Student: The target is the bacterial Fe-S metabolism protein SufE: METVNERIDQIVEEFVDLDGREKLELLLDFANRLPPLSADYLAKKENEDRRVHECQTSVFLWPEITDGSMQLVAEVAEEAPTVKGFVAILSEAVASRPQTEAQELPDDLLEKMGLADVLGMLRSRGLRAIVSRVRRELIDAE

The starting nanobody, numbered sequentially along its chain, is: EVQLVESGGGLVQAGGSLRLSCVASGIDIEESFLAWYRQPPGNERDWVATIWRDKIKYADSVKGRFTVSRDNAKNTLYLQMNSLEPEDTATYYCWDDFRDIWGQGTLVTVSS

Modelled complex:
Amino acid sequence: METVNERIDQIVEEFVDLDGREKLELLLDFANRLPPLSADYLAKKENEDRRVHECQTSVFLWPEITDGSMQLVAEVAEEAPTVKGFVAILSEAVASRPQTEAQELPDDLLEKMGLADVLGMLRSRGLRAIVSRVRRELIDAE
Amino acid sequence: EVQLVESGGGLVQAGGSLRLSCVASGIDIEESFLAWYRQPPGNERDWVATIWRDKIKYADSVKGRFTVSRDNAKNTLYLQMNSLEPEDTATYYCWDDFRDIWGQGTLVTVSS
């Protein structure tokens, strides 16, 4: 089973040699991997304040620990595939890994992938905020 | 500097047509994920349509009546609006997903 670090390294390797257009295409392909919310999470969405208020884009995050294992459930507006793709990457990176690996999510993931140079400054700030929030909540979860 | 500038809004009677334009500078619209949104008076912005490469998606409320197109030589995104209804009254915005940049908007008023 690959650690969070190993998964992050593989994702970075997929992006690093791509040009800007190719990076954006790959990011948008990841958007297709984020599953829709289940009925349980649709109900939670209506009853819990899980919106990421730091983002103009509609983003809802449930970074959770189940039996010591991490998961990131999320909903991102279909119309914002850059954010959706990045959230999908985070979700796959942490899926089913021990909570202790939450620290392995780097704060500078966007930069490591080379996305900061191809996205605008406002978009980049939002994505960095999402990484930081997911990392902190997974570390702090009980 | 990236800018998006909408134009073409105005007053039109129900059943009429308008074509909105969004002129971009600082980006290449052919290489960008772009969208049209609208904000009815006193309401939140609603998604209208997106375009990426040759893929276009529309909100259910506008399917069959609105058409998105691009003119790459003019770096301009268009929204052709037909069979307009009073419920289409709104300020219309274009948006660039990669930069999270909005235009200033253009007002469309559809009278009964």

Tutor: All structures and binding effects here are computed predictions, not experimental measurements.

Student: The first candidate swaps the binder's Asp97 to Val, Phe98 to Val and Asp100 to Glu, all in CDR3. Does it improve on the start, our parent sequence?

Tutor: No, predicted binding falls far back. In the parent sequence, Asp97 hydrogen-bonds to the target's Thr82, both aspartates form salt bridges with its Arg123, and Phe98 rests against its Leu24, Leu28 and Leu119. The candidate has no reliable pose, so its new contacts are unknown.

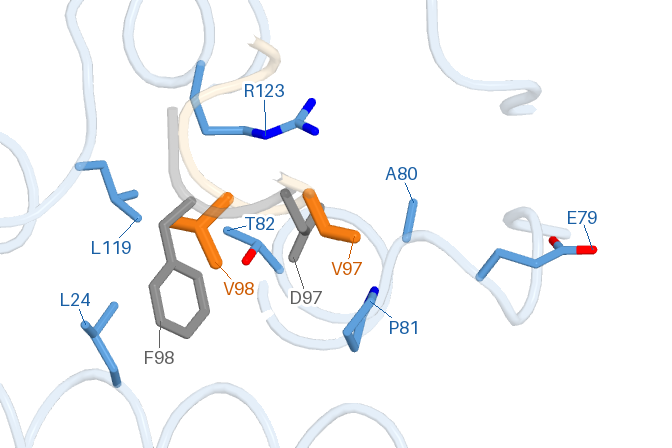
Asp97 to Val and Phe98 to Val are overlaid on the parent pose near target Leu24, Thr82 and Arg123, with old side chains gray, new ones orange and target residues blue. The close-ups each come from a single predicted structure, whose polar contacts are dashed; the description keeps to bonds found in a majority of the models.

Student: Is Phe33 to Tyr in CDR1, with Asp97 to Leu and Phe98 to Ser, worse?

Tutor: Yes, far worse in the prediction, with no dependable placement. Phe33 originally touches target Pro81. Leucine cannot supply Asp97's side-chain hydrogen bonds, and serine lacks Phe98's greasy ring, but the swaps' effects cannot be separated.

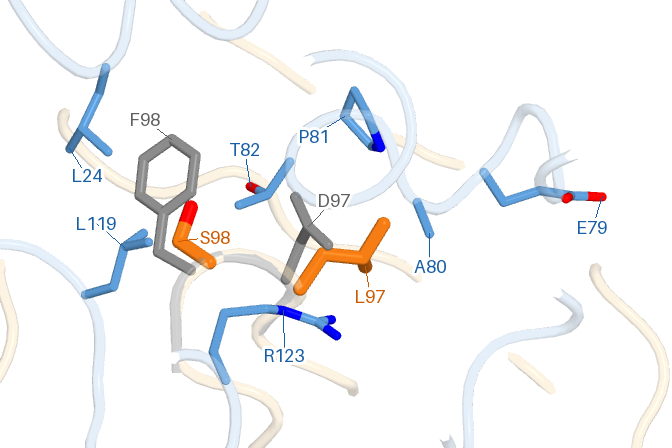
Asp97 to Leu and Phe98 to Ser are overlaid on the parent pose beside target Leu24, Thr82 and Arg123.

Student: Is Phe98 to Ala with Asp100 to Ser a gain, a loss or neutral?

Tutor: A large predicted loss, leaving the pose uncertain. Asp97 remains, so it apparently cannot compensate for losing both the ring against the target's leucines and the neighboring charge facing Arg123.

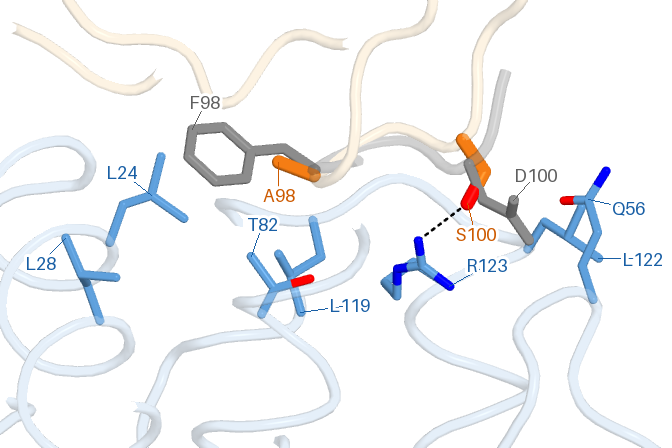
Phe98 to Ala and Asp100 to Ser appear with target Leu24, Leu28, Leu119 and Arg123.

Student: Is Asp97 to Tyr alone an improvement?

Tutor: No, it is a big computed step backward, without a trustworthy pose. Asp97 nestles against target Ala80, Pro81 and Thr82, accepting hydrogen bonds from Thr82's backbone and side chain. A bulky, uncharged ring probably suits neither that space nor nearby Arg123.

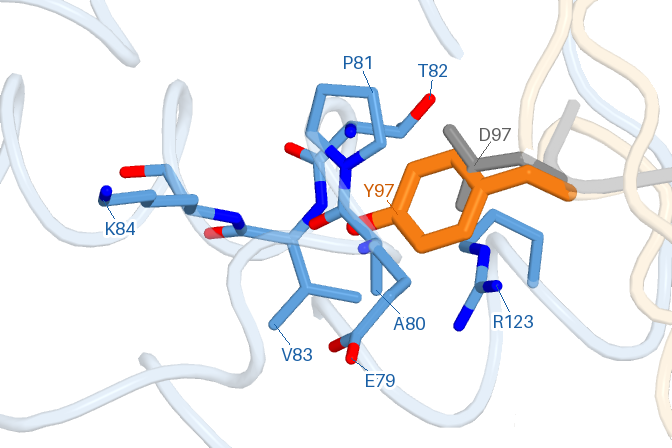
Asp97 to Tyr is overlaid on the parent pose among target Ala80, Pro81, Thr82 and Arg123.

Student: Is Asp97 to Gly, Asp100 to Arg and Ile101 to Leu worse?

Tutor: Yes, much worse as modelled, and no clear pose emerges. Ile101 only grazes target Leu122. The likelier trouble is that both acids facing Arg123 disappear, one replaced by a positive charge.

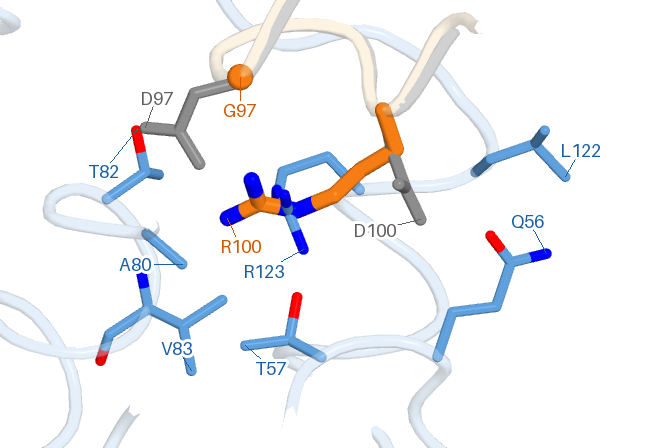
Asp97 to Gly and Asp100 to Arg are overlaid on the parent pose near target Thr82 and Arg123.

Student: How would you label Phe33 to Tyr with Trp95 to Leu in CDR3?

Tutor: A large predicted loss, with no settled placement. The original rings lie against target Pro81 and Ala80, respectively. Leucine may cover too little of that surface, though this pair alone cannot establish the cause.

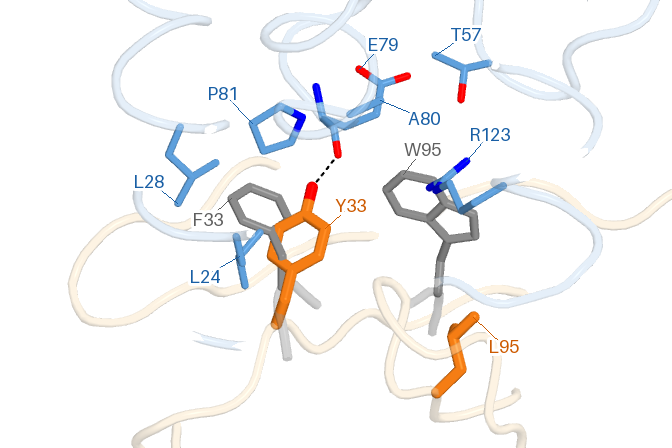
Phe33 to Tyr and Trp95 to Leu appear with target Leu28, Ala80 and Pro81.

Student: Does Asp97 to Gln, Phe98 to Leu and Arg99 to Ser improve things?

Tutor: No, expected binding drops sharply and the pose is unresolved. Glutamine can hydrogen-bond but has no charge for Arg123, leucine offers less surface than phenylalanine, and serine shortens a side chain resting on target Gly120. Any could contribute.

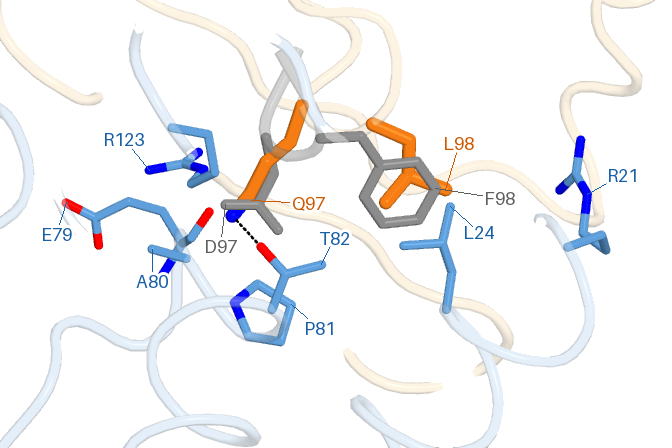
Asp97 to Gln and Phe98 to Leu are overlaid near no other binder swap, with target Leu24, Thr82 and Arg123 drawn.

Student: Is Thr50 to Lys in CDR2, with Arg99 to Tyr, worse?

Tutor: Yes, predicted to be far worse, lacking a credible pose. Thr50 just brushes target Glu79, and Arg99 leans on Gly120. These modest contacts don't explain so large a drop.

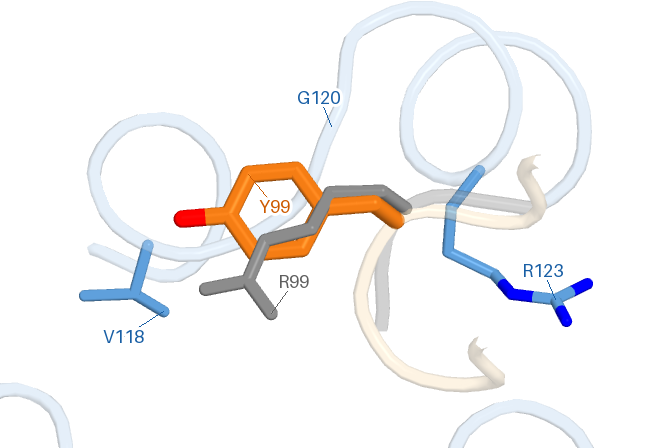
Arg99 to Tyr appears with target Val118, Gly120 and Arg123.

Student: Is Trp95 to Tyr a gain, a loss or neutral?

Tutor: Roughly neutral in the prediction. Tyrosine trades tryptophan's contact with Ala80 for packing on target Thr57 and a hydrogen bond to Arg123. Elsewhere, binder Tyr37 gains a hydrogen bond to Glu79, while binder Glu31 and Trp102 lose their bonds to target Arg21 and Gln56. The changes seem to cancel, and the parent sequence stays.

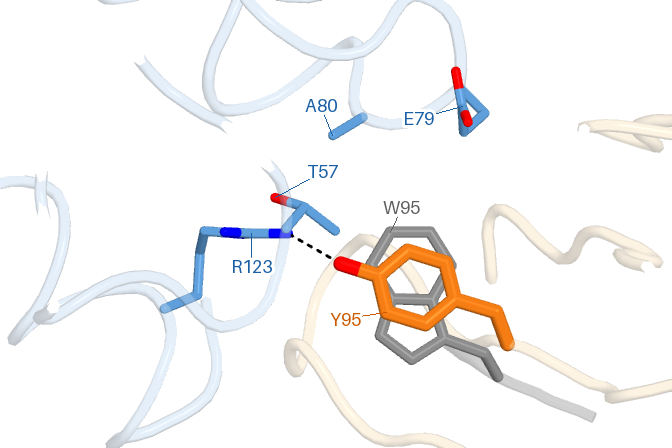
Trp95 to Tyr appears with target Thr57, Ala80 and Arg123.

Student: Is Phe33 to Tyr, Lys57 to Ala and Phe98 to Gly an improvement?

Tutor: No, a major predicted setback, with no convincing pose. Alanine cannot keep the salt bridge from CDR2's Lys57 to target Glu78. Glycine removes Phe98's ring and may loosen the backbone that hydrogen-bonds to Gly120.

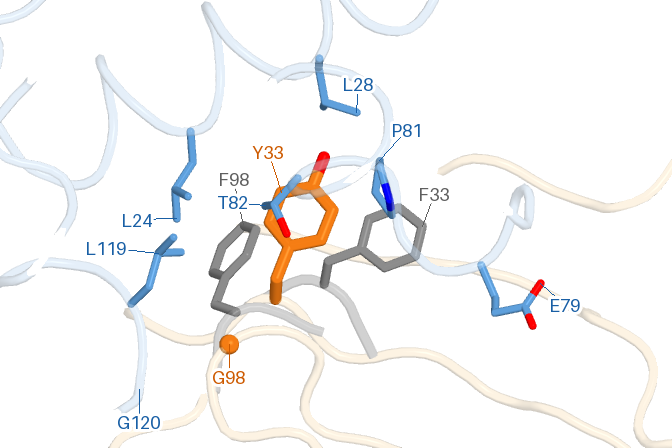
Phe98 to Gly and Phe33 to Tyr appear with target Leu24, Pro81, Leu119 and Gly120.

Student: Is Arg53 to Pro in CDR2, with Phe98 to Leu and Asp100 to Arg, worse?

Tutor: Yes, far worse by computation, and it cannot be placed reliably. Proline forfeits Arg53's salt bridge to target Glu25, the ring at 98 goes, and Arg100 could repel target Arg123.

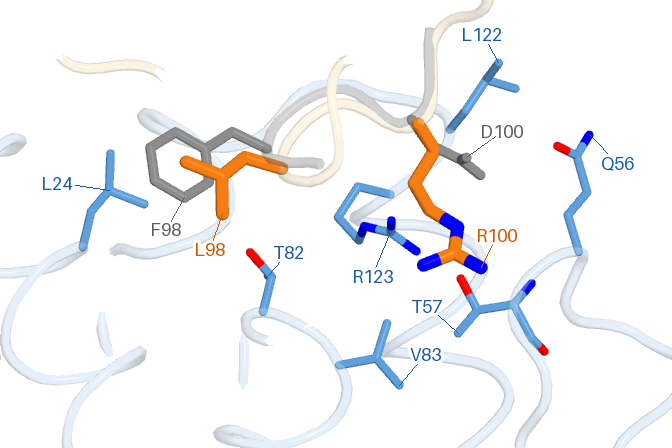
Phe98 to Leu and Asp100 to Arg are overlaid on the parent pose near target Leu24 and Arg123.

Student: What label fits Arg53 to Tyr, Asp97 to Glu and Arg99 to Gln?

Tutor: A predicted gain, making this the parent sequence. Glu97 preserves the bonds to Thr82 and Arg123. Tyr53 gives up the Glu25 salt bridge but still packs on target Arg21, now without a like charge, which may help. Gln99 only skims Gly120 and its neighbors. Binder Phe98 exchanges Leu28 for Thr82, Trp95 reaches Glu79, and Glu31 loses its salt bridge. No single swap can take the credit.

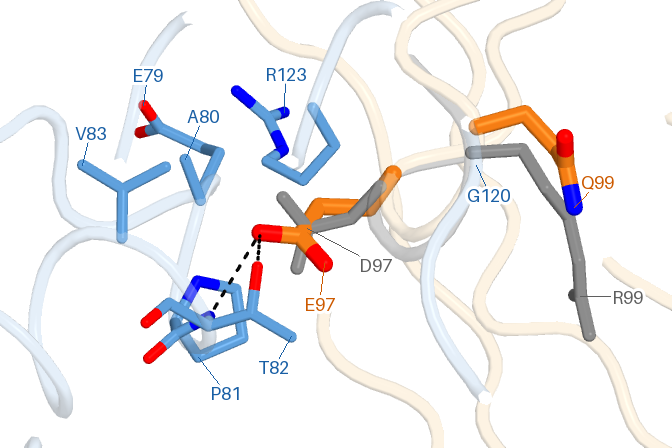
Asp97 to Glu and Arg99 to Gln appear with target Thr82, Gly120 and Arg123.

Student: Does Phe33 to Tyr alone improve on that new parent sequence?

Tutor: Yes, it is a predicted improvement and carries forward. Both rings pack on target Leu28 and Pro81, so the contacts don't explain the benefit. The earlier losses containing this swap probably arose from its companions, although the background differs.

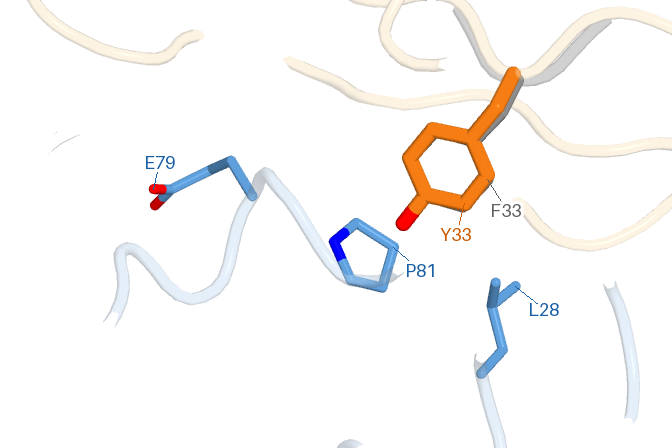
Phe33 to Tyr appears with target Leu28, Glu79 and Pro81.

Student: Is Tyr33 to Phe with Gln99 to Glu worse?

Tutor: Yes, modelled binding is worse, so neither is kept. Phe33 holds Pro81 but loses Leu28, while Glu99, like glutamine, only grazes the stretch from Gly120 to Arg123. Undoing the previous gain could account for this, leaving glutamate's effect unclear.

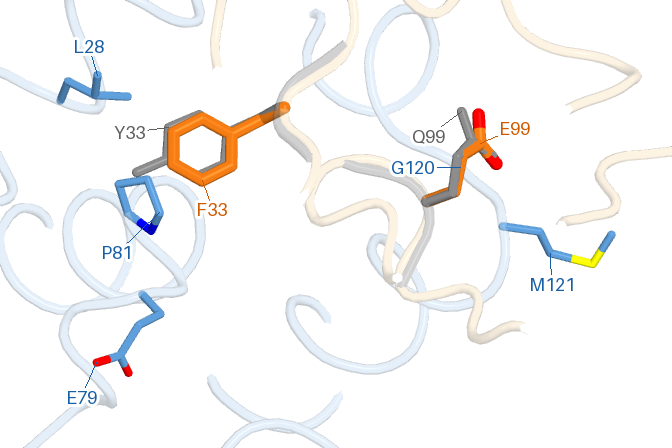
Tyr33 to Phe and Gln99 to Glu appear with target Leu28, Pro81 and Gly120.

Student: Is Ile29 to Val in CDR1, with Trp52 to Tyr in CDR2, a gain, a loss or neutral?

Tutor: A computed gain, and both are kept. Tyr52 retains tryptophan's contact with target Leu28 and adds packing and a hydrogen bond with Glu25. Neither residue at 29 steadily touches the target, so Tyr52 is the likelier cause, though it is not isolated.

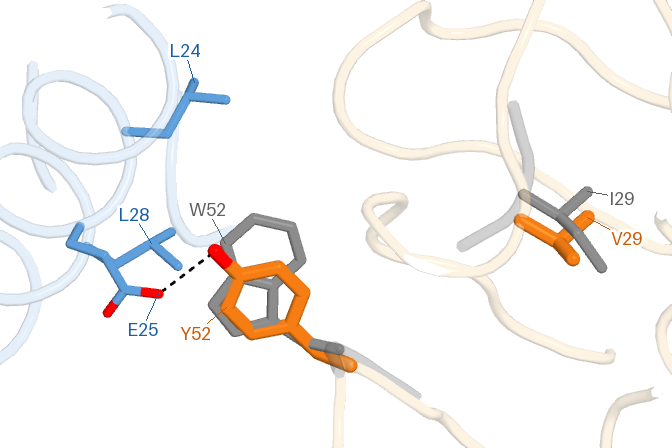
Trp52 to Tyr and Ile29 to Val appear with target Leu24, Glu25 and Leu28.

Student: Which design is best overall?

Tutor: That last candidate, predicted to bind far better than the start, with a confidently modelled interface: EVQLVESGGGLVQAGGSLRLSCVASGIDVEESYLAWYRQPPGNERDWVATIYYDKIKYADSVKGRFTVSRDNAKNTLYLQMNSLEPEDTATYYCWDEFQDIWGQGTLVTVSS

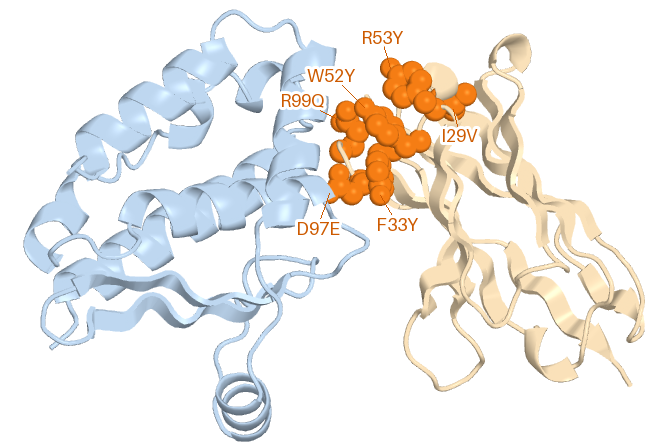
The final complex shows the target in pale blue, the binder in pale orange and side chains differing from the start as orange spheres.

Student: So what does this target want from a binder?

Tutor: The predictions favor an acid at binder position 97, engaging target Thr82 and Arg123, with Asp100 also pairing with Arg123. Between them, Phe98 covers target Leu24 and Leu119 and shares a backbone hydrogen bond with Gly120.

Aromatic rings surround that core. Binder Tyr33 lies on Leu28 and Pro81, Tyr52 and Tyr53 hydrogen-bond to Glu25 and Arg21 respectively, and framework Trp47 meets Glu79. Tryptophan or tyrosine serves at 95.

The predictions argue against uncharged residues at 97, smaller side chains at 98 and losing the acid at 100, though the evidence for 98 and 100 comes only from combined swaps.